We have a target, a small designed binder, and a run of sequence changes to judge. The target is a DUF2237 domain-containing protein from Acinetobacter. The binder is a minibinder of 65 residues. The structures here are computed models, and whether a change raises, lowers or preserves binding was also judged by computation, not at the bench.

Target sequence: MSIHPDPNINRLNVLGEPLSSCCFDPITGYFRNGFCHTATTDLGQHTVCAQMTSEFLNYSQKVGNDLITPFPEAGFPGLKPGDFWCICVTRWVDAYQDGYAPPIKIQACHQAALSYVPLDVLMDYAV

Starting design: QKSFSYRLLEAFLKQQSDFSEKEIEIILKEYEKNPKFARRANMYLEVNMHKPSELIEFLKKKVFQ

Co-folded model of the target and the binder:
Amino acid sequence: MSIHPDPNINRLNVLGEPLSSCCFDPITGYFRNGFCHTATTDLGQHTVCAQMTSEFLNYSQKVGNDLITPFPEAGFPGLKPGDFWCICVTRWVDAYQDGYAPPIKIQACHQAALSYVPLDVLMDYAV
Amino acid sequence: QKSFSYRLLEAFLKQQSDFSEKEIEIILKEYEKNPKFARRANMYLEVNMHKPSELIEFLKKKVFQ
């Protein structure tokens, strides 16, 4: 689908509760508002609030998702272990399949993530 | 066979009115053959999609200028 009608996208987390904030320092989210909110324009589906580990950051860089290098022009500071960031759900799923999935803040993961990964899988990584 | 980032770029390009089908093909071929271009495009796609005009200008400048 090259154009997606814009249904009202809810602001519920994967538990069906109001979406909690992910992180304000570094300020994250597709909209850079600290929440893993999404929209039809969010082609990457930045719906998983992940806590960075060294292992995940190095894995991500290796597979073409460089989360370490600062990109100041885009307001991206580069991430360190311990930082929370709203990442693409497909990137989390790939990491899970490869044995590198980071922990997640389950209350801050947008319900849309469930189209890509079962809740019970996400719950195993909740911190 | 195509990487997640390739598919994301393709979806982005098809969503924009700025590029013809031929121009999309040219951009995707450049993405596949030029690792430096691909790495920069990936950074826009993965971390800066909320400002699509910046990626569009990058693509125009690097591929068609």

How does the starting design sit? It lays two helices and a loop on the target. From helix 1, the binder's Phe4 rests on the target's Cys88, Thr90 and Arg91, while Leu8, Phe12 and Gln15 gather around the target's Leu43. From helix 3, Arg40, Met43 and Tyr44 meet the target's Phe71, Glu46 forms a salt bridge with Arg91, and Val47 lies on Phe76. The loop that follows, Asn48 to His50, reaches Ala74, Leu43, Tyr30 and Arg32 of the target. Each mutant below is compared with the best design so far, which at the outset is this one.

## Mutant 1: M49P

Q: Predict the consequence of M49P, a change in the binder's loop after helix 3, for target engagement.

A: Probably stronger engagement, so this mutant becomes the best design so far. Met49 leans on the target's Leu43. Pro49 gives that up and sits against Tyr30 and His46 instead. Nearby, the binder's Asn48 gains a side-chain hydrogen bond to the backbone of Ala74, though Met43 loses its contact with Thr69. A likely reason is that a compact, nonpolar side chain suits the space beside those two rings.

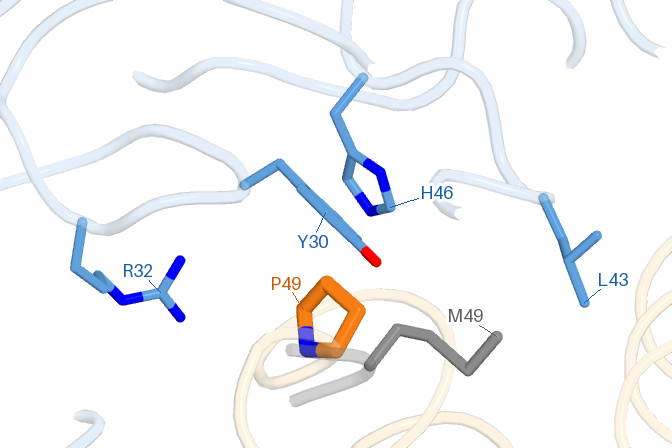
Close-up of M49P, with the old side chain in gray, the new one in orange and the target's Tyr30, Arg32, Leu43 and His46 in blue. Only one of the repeated predictions is pictured each time, with dashes for its possible hydrogen bonds; the text follows the consensus of the predictions, so the two can differ.

## Mutant 2: V47I

Q: Statement: V47I, a change in helix 3 of the binder, would impair recognition of the target. True?

A: Not true; recognition is predicted to improve, and the change is kept. Val47 packs against the target's Phe76, and its backbone hydrogen-bonds to Arg32. Ile47 does both of the same things. What differs is size: isoleucine carries a little more nonpolar surface, which probably suits a greasy neighborhood.

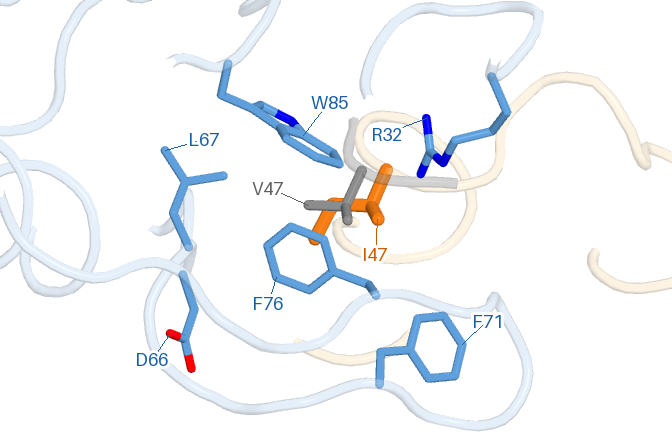
Close-up of V47I, with the target's Arg32, Asp66, Leu67, Phe71, Phe76 and Trp85 drawn.

## Mutant 3: R7Y/N42L/H50F

Q: Quick question: do R7Y, N42L and H50F together make the binder bind the target better?

A: No, it is predicted to bind worse, and the best design so far stays as it was. Arg7 only grazes the target's Thr90, and Tyr7 finds no lasting partner. The side chain of Asn42 hydrogen-bonds to the backbone of Gly64, and that of His50 to the backbone of Tyr30. Leu42 and Phe50 lose both bonds, although Phe50 does rest on Phe31 and Arg32. Swapping polar side chains for nonpolar ones may be the cost, but the three changes can't be separated here.

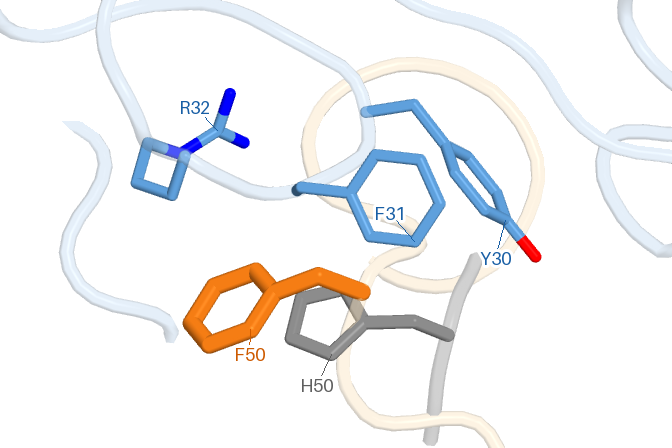
Close-up of H50F, with the target's Tyr30, Phe31 and Arg32 drawn.

## Mutant 4: L8I

Q: Tell me whether the L8I variant, changed in helix 1 of the binder, gains or loses affinity for the target.

A: It loses affinity, by prediction, and is set aside. Leu8 touches the target's Leu43 and Gly44. Ile8 keeps Leu43 but lets go of Gly44. The two side chains are equally greasy and equal in size, so the difference probably lies in their shape, with leucine's the better fit.

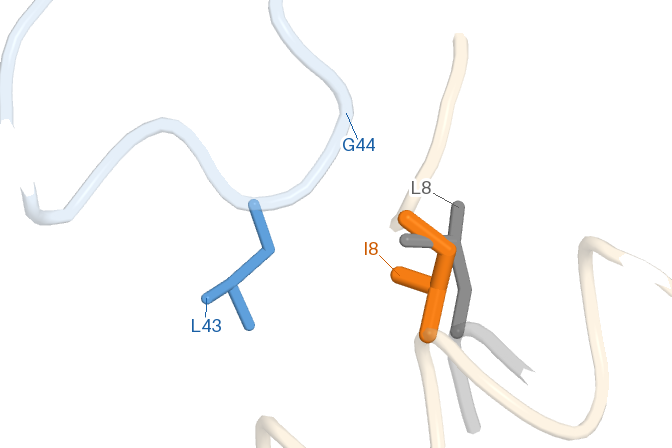
Close-up of L8I, with the target's Leu43 and Gly44 drawn.

## Mutant 5: K51E

Q: Does K51E, in the loop after helix 3, impair binding of this binder to the target?

A: Yes, binding is predicted to be impaired, so the change is not kept. Yet neither Lys51 nor Glu51 has a steady contact with the target. The losses appear elsewhere: the binder's Leu8 parts from Gly44, and Asn42 drops its hydrogen bond to Gly64. The change reverses a charge, but the contacts don't show how that would reach those distant positions.

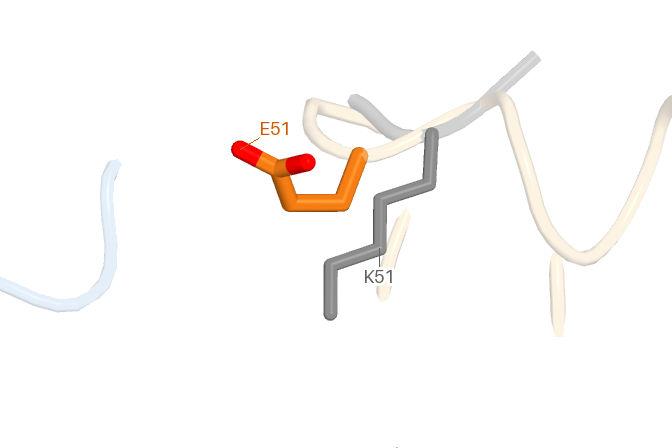
Close-up of K51E, where no target residue lies close enough to be drawn.

## Mutant 6: E46D/P49F/P52E

Q: With respect to the target, does the variant carrying E46D, P49F and P52E bind more tightly than the best design so far?

A: No; binding is predicted to be much weaker, and the best design so far is unchanged. The model no longer places this mutant reliably on the target, so its new contacts can't be read. At stake are Glu46, with its salt bridge to Arg91, and Pro49, which rests on Tyr30 and His46. Pro52 has no steady contact to lose. Aspartate keeps the charge but is shorter, and phenylalanine is far bulkier than proline. Either could hurt, and the mutant doesn't say which does.

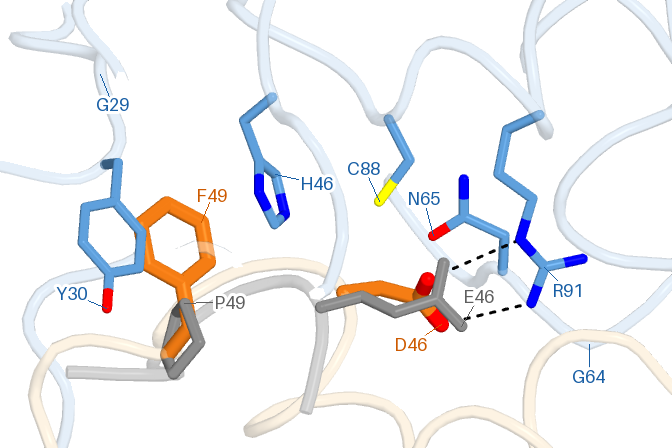
Close-up of E46D and P49F, with the target's Gly29, Tyr30, His46, Gly64, Asn65, Cys88 and Arg91 drawn.

## Mutant 7: Y44F

Q: Predict the consequence of Y44F, in helix 3 of the binder, for target engagement.

A: Probably no real change in engagement, so the best design so far stands. Tyr44 packs against the target's Phe71, and Phe44 does the same. Only a hydroxyl group has gone. The aromatic ring presumably does the work here, with the hydroxyl adding little.

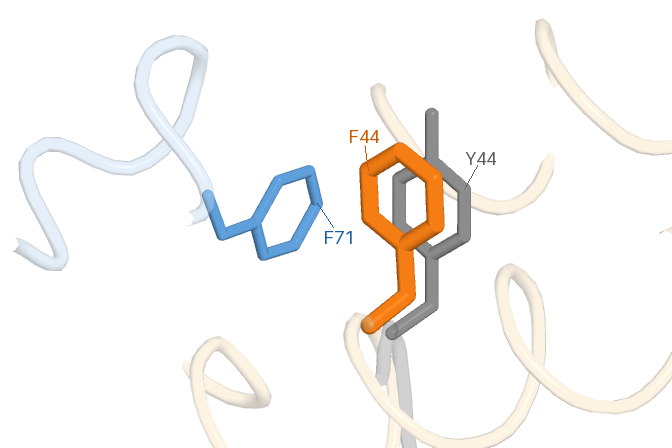
Close-up of Y44F, with the target's Phe71 drawn.

## Mutant 8: H50N

Q: Statement: H50N, in the binder's loop, would impair recognition of the target. True?

A: Not true; recognition is predicted to improve, and Asn50 is carried forward. The contacts make this a puzzle. His50 packs on Tyr30 and hydrogen-bonds to its backbone, whereas Asn50 keeps only the packing. Elsewhere the binder's Ile47 gains Phe71, but Ser5 loses a hydrogen bond to Arg91 and Leu8 loses Gly44. Asparagine is smaller and still polar, which may suit the spot, but the contacts alone don't account for the gain.

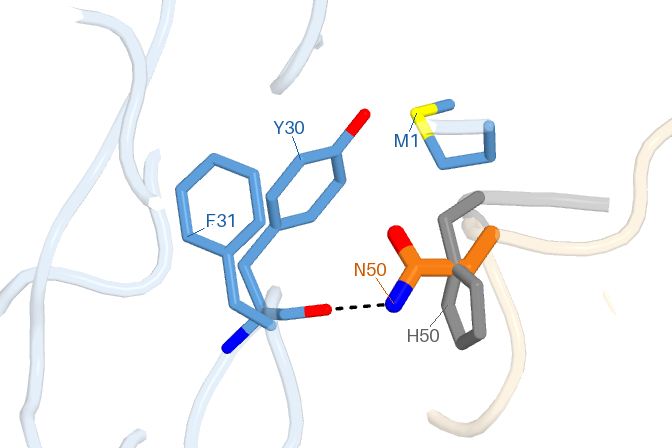
Close-up of H50N, with the target's Met1, Tyr30 and Phe31 drawn.

## Mutant 9: R39K

Q: Quick question: does R39K, in helix 3, make the binder bind the target better?

A: No, it is predicted to bind worse, and Arg39 stays. This should surprise you. Arg39 has no steady contact with the target, while Lys39 forms a salt bridge with Asp66. Opposite charges meeting ought to help, so the contacts don't explain the loss. A new contact in a model is no guarantee of a better prediction.

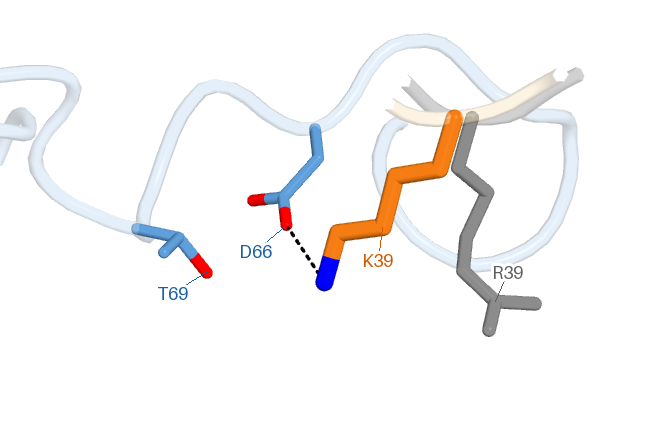
Close-up of R39K, with the target's Asp66 and Thr69 drawn.

## Mutant 10: Y44F/I47V/P49M/N50M

Q: Tell me whether the variant with Y44F, I47V, P49M and N50M gains or loses affinity for the target.

A: It loses affinity, and by a large margin in the prediction, so none of the four is kept. Phe44 still packs on Phe71, as it does alone. Val47 keeps Phe76 but loses Leu67 and Phe71. Met49 trades His46 for Leu43, and Met50 leaves Tyr30 for Phe31 and Arg32. I47V and P49M undo two changes that were each favored alone, which fits the result. The smaller side chain at 47 may cost nonpolar contact, but the shares can't be divided.

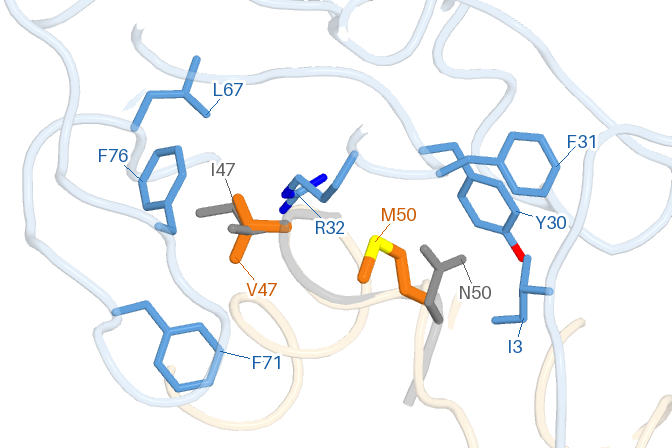
Close-up of I47V and N50M, with the target's Ile3, Tyr30, Phe31, Arg32, Leu67, Phe71 and Phe76 drawn.

## Mutant 11: S5W/R40N/E46Y

Q: Do S5W, R40N and E46Y together impair binding of this binder to the target?

A: Yes, binding is predicted to be badly impaired, and the best design so far remains. The mutant has no dependable placement on the target. Before the changes, Ser5 grazes Arg91, Arg40 packs on Phe71 and pairs with Glu73, and Glu46 pairs with Arg91. Asn40 and Tyr46 carry no charge, so both salt bridges would be expected to go. Trp5 also puts bulk where a small residue sat, so the blame remains shared.

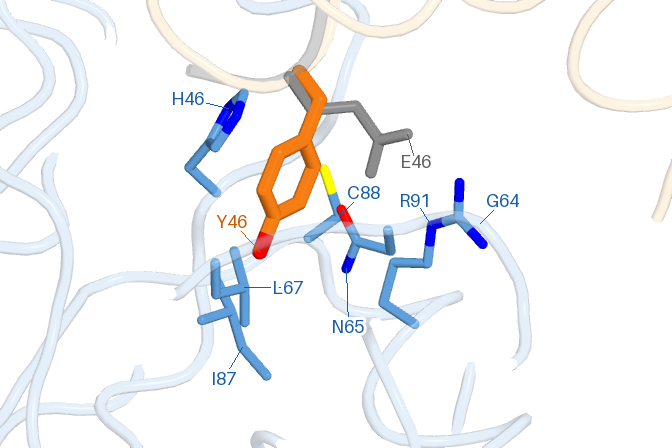
Close-up of E46Y, with the target's His46, Gly64, Asn65, Leu67, Ile87, Cys88 and Arg91 drawn.

## Mutant 12: R40Y/Y44W/E46S/N50I

Q: With respect to the target, does the variant with R40Y, Y44W, E46S and N50I bind more tightly than the best design so far?

A: No; binding is predicted to be far weaker, and all four changes are dropped. Again the modelled position can't be trusted. Tyr40 and Ser46 lack the charges that Arg40 offers Glu73 and Glu46 offers Arg91, a plausible source of trouble. Trp44 enlarges the ring facing Phe71, and Ile50 puts a nonpolar side chain where Asn50 meets Tyr30. No single change can be held responsible.

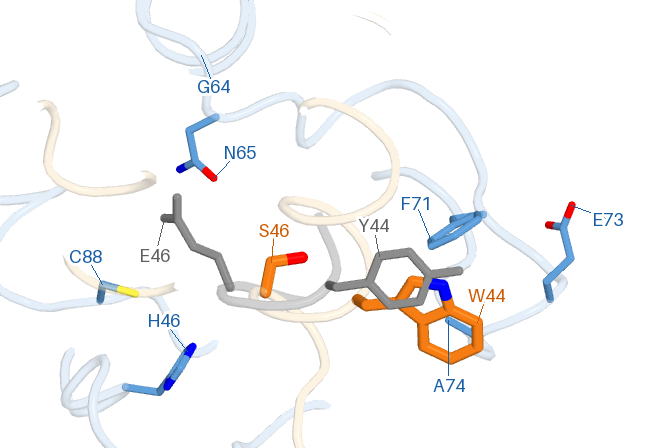
Close-up of E46S and Y44W, with the target's His46, Gly64, Asn65, Phe71, Glu73, Ala74 and Cys88 drawn.

## Mutant 13: F4Y/S5Y/L8V/I47V

Q: Predict the consequence of F4Y, S5Y, L8V and I47V, three changes in helix 1 and one in helix 3, for target engagement.

A: Probably much weaker engagement, so the best design so far holds its place. No reliable pose comes out of the model. Phe4 covers Cys88, Thr90 and Arg91, Leu8 meets Leu43, and Ile47 reaches Leu67, Phe71 and Phe76. Val8 and Val47 are both smaller than what they replace, so nonpolar contact may be lost, while the tyrosines add hydroxyls at 4 and 5. Which matters most is left open.

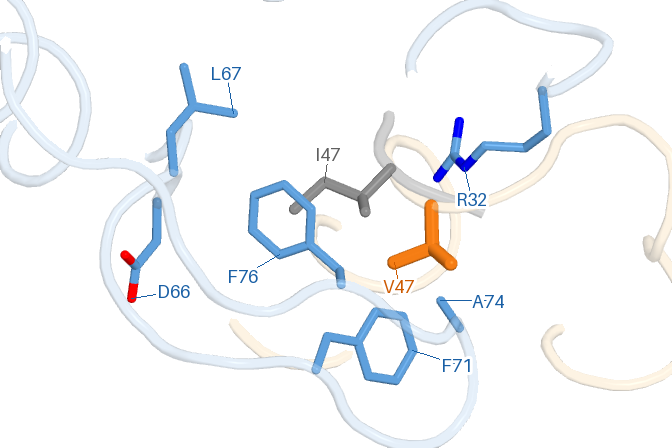
Close-up of I47V, with the variant laid onto the earlier design's pose and the target's Arg32, Asp66, Leu67, Phe71, Ala74 and Phe76 drawn.

## Mutant 14: F4Y/L8I/R40K

Q: Statement: F4Y, L8I and R40K together would impair recognition of the target. True?

A: True, recognition is predicted to be severely impaired, and nothing is carried forward. The model gives no trustworthy placement. L8I is unfavorable alone, though by less than this. R40K keeps the positive charge that faces Glu73. F4Y adds a polar hydroxyl to a ring lying on Cys88, Thr90 and Arg91, which might be unwelcome, but this mutant doesn't test it separately.

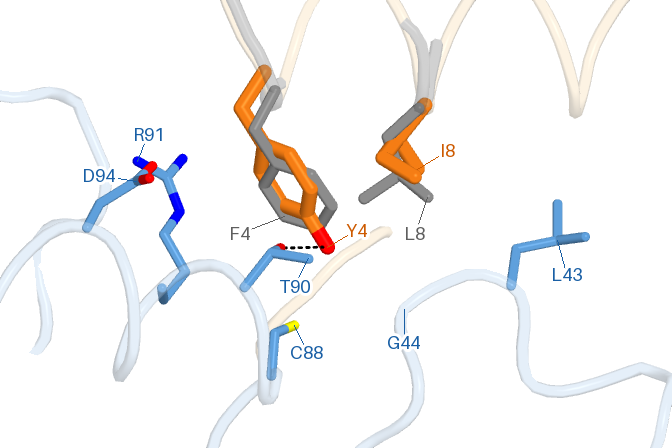
Close-up of F4Y and L8I, with the target's Leu43, Gly44, Cys88, Thr90, Arg91 and Asp94 drawn.

## Mutant 15: Q15R/R40K/K51E/L59I

Q: Quick question: do Q15R, R40K, K51E and L59I together make the binder bind the target better?

A: Yes, predicted binding goes up, and all four become part of the best design so far. Arg15 rests on Leu43 as Gln15 does. Lys40 keeps both the packing on Phe71 and the salt bridge with Glu73, presumably because the charge is preserved. Positions 51 and 59 have no steady target contact before or after. K51E is unfavorable alone in an earlier background, so its effect may depend on its company. The contacts don't reveal where the gain comes from.

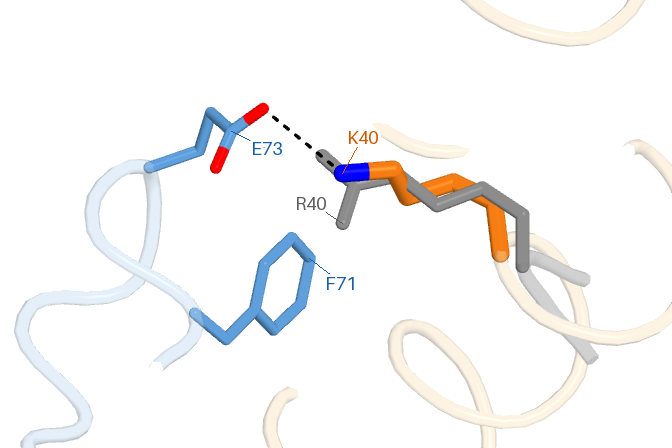
Close-up of R40K, with the target's Phe71 and Glu73 drawn.

## Mutant 16: S5W

Q: Tell me whether the S5W variant, a single change in helix 1, gains or loses affinity for the target.

A: It loses affinity, heavily, according to the prediction, so Ser5 stays. Here the change stands alone, and it is enough to cost the model its confident placement. Ser5 barely brushes Arg91. Tryptophan is much larger, and there is probably no room for it so close to the target.

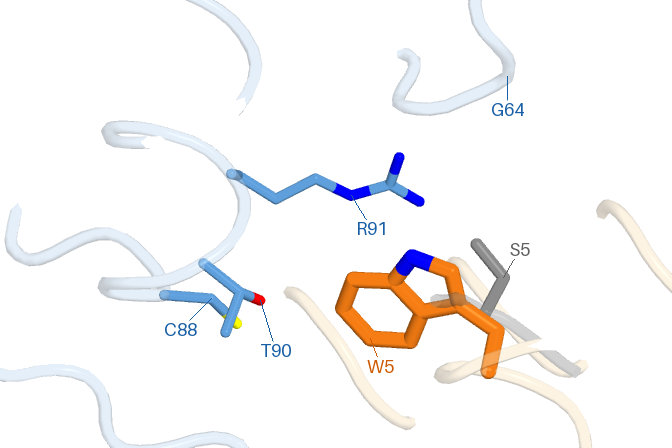
Close-up of S5W, with the target's Gly64, Cys88, Thr90 and Arg91 drawn.

## Mutant 17: K40T

Q: Does K40T, in helix 3, impair binding of this binder to the target?

A: Yes, binding is predicted to be impaired, and Lys40 is retained. Lys40 packs on Phe71 and pairs with Glu73. Thr40 only skims Phe71 and loses the salt bridge. The binder's Ile47 also parts from Phe71. The simplest inference is that threonine is too short, and has no charge to offer Glu73.

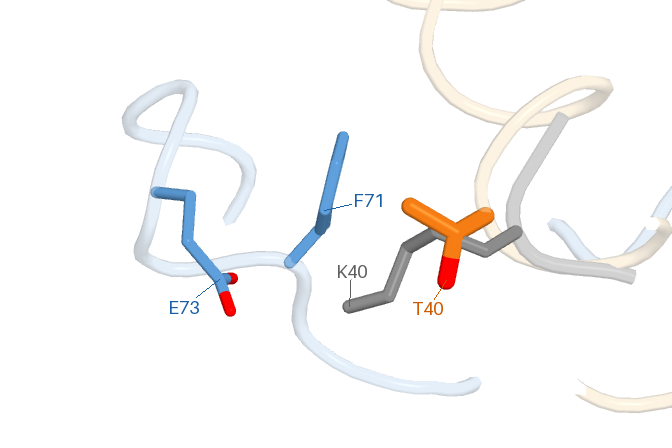
Close-up of K40T, with the target's Phe71 and Glu73 drawn.

## Mutant 18: R15V/L45S/E46S/P49D

Q: With respect to the target, does the variant with R15V, L45S, E46S and P49D bind more tightly than the best design so far?

A: No; binding is predicted to be far weaker, and the best design so far is untouched. The mutant's position on the target is unreliable. Arg15 lies on Leu43, Leu45 just reaches His46, Glu46 pairs with Arg91, and Pro49 sits on Tyr30 and His46. Ser46 has no charge for Arg91, and Asp49 brings a charge to a spot that held a nonpolar ring. Either may contribute, and the other two changes can't be excluded.

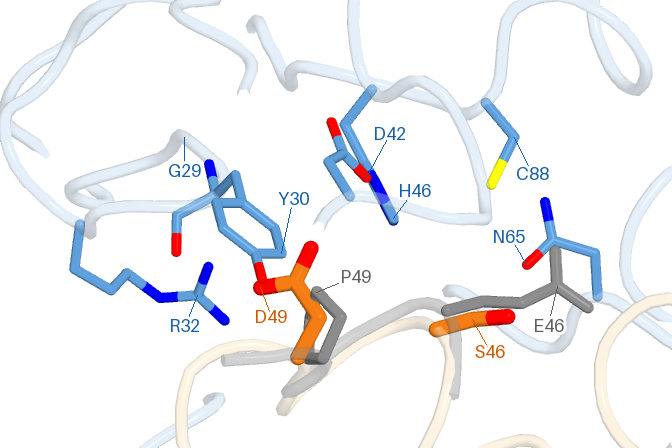
Close-up of E46S and P49D, with the variant laid onto the earlier design's pose and the target's Gly29, Tyr30, Arg32, Asp42, His46, Asn65 and Cys88 drawn.

## Mutant 19: Y31H/R39K/S53E

Q: Predict the consequence of Y31H, R39K and S53E together for target engagement.

A: Probably stronger engagement, and this mutant becomes the best design so far. Lys39 again forms its salt bridge with Asp66, as opposite charges should. Yet R39K alone, in an earlier background, is unfavorable, so it can't simply take the credit. Positions 31 and 53 have no steady target contact before or after. Elsewhere, Glu46 now packs on Arg91 as well as pairing with it, and Met43 loses Thr69.

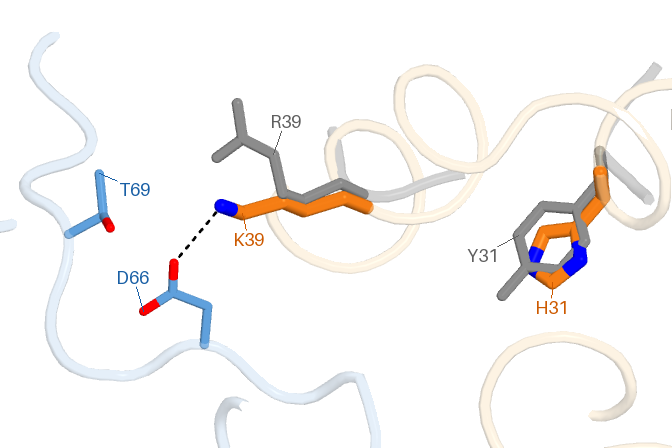
Close-up of R39K and Y31H, with the target's Asp66 and Thr69 drawn.

## Where the design ends up

The Y31H/R39K/S53E mutant is the overall best. It also carries Q15R, R40K, V47I, M49P, H50N, K51E and L59I, and it is predicted to bind far better than the starting design, with a confidently modelled interface.

Final design: QKSFSYRLLEAFLKRQSDFSEKEIEIILKEHEKNPKFAKKANMYLEINPNEPEELIEFIKKKVFQ

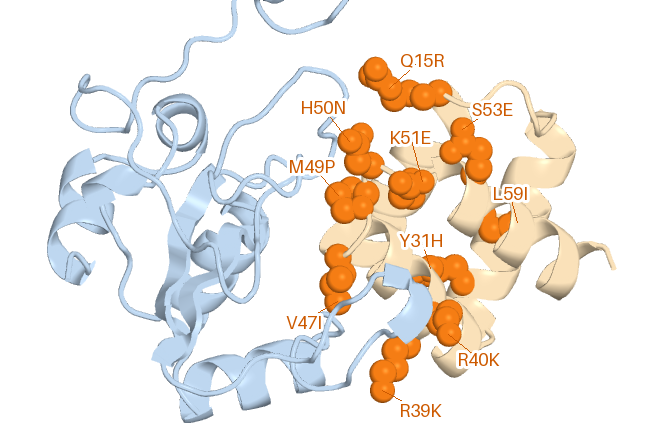
The whole final complex, with the target in pale blue, the binder in pale orange and the side chains that differ from the start shown as orange spheres.

## What this target wants from a binder

What do the predictions favor? Start with the target's nonpolar patch of Leu67, Phe71 and Phe76. It favors isoleucine over valine at binder position 47 and an aromatic ring at 44, where tyrosine and phenylalanine do equally well. Next to it, Glu73 favors a long, positively charged side chain at 40: arginine and lysine both serve, and threonine does not.

In helix 1, keep leucine at 8, facing Leu43, and keep position 5 small, since tryptophan there is predicted to be ruinous by itself. Phe4 covers Cys88, Thr90 and Arg91. Tyrosine in its place appears only in failing combinations, so the case for phenylalanine is suggestive.

Glu46 pairs with Arg91, and every mutant that replaces it is predicted to do far worse. Each also carries other changes, so keep the glutamate, but hold the reason loosely. The same caution applies to Asn42 and its hydrogen bond to Gly64.

In the loop, proline at 49 and asparagine at 50 are each favored alone. Larger or charged substitutes at 49, and nonpolar ones at 50, appear only in losing groups.

Finally, K51E and R39K are each unfavorable alone but sit within favored combinations. What they contribute remains unsettled, and a change like that is best judged again whenever its surroundings change.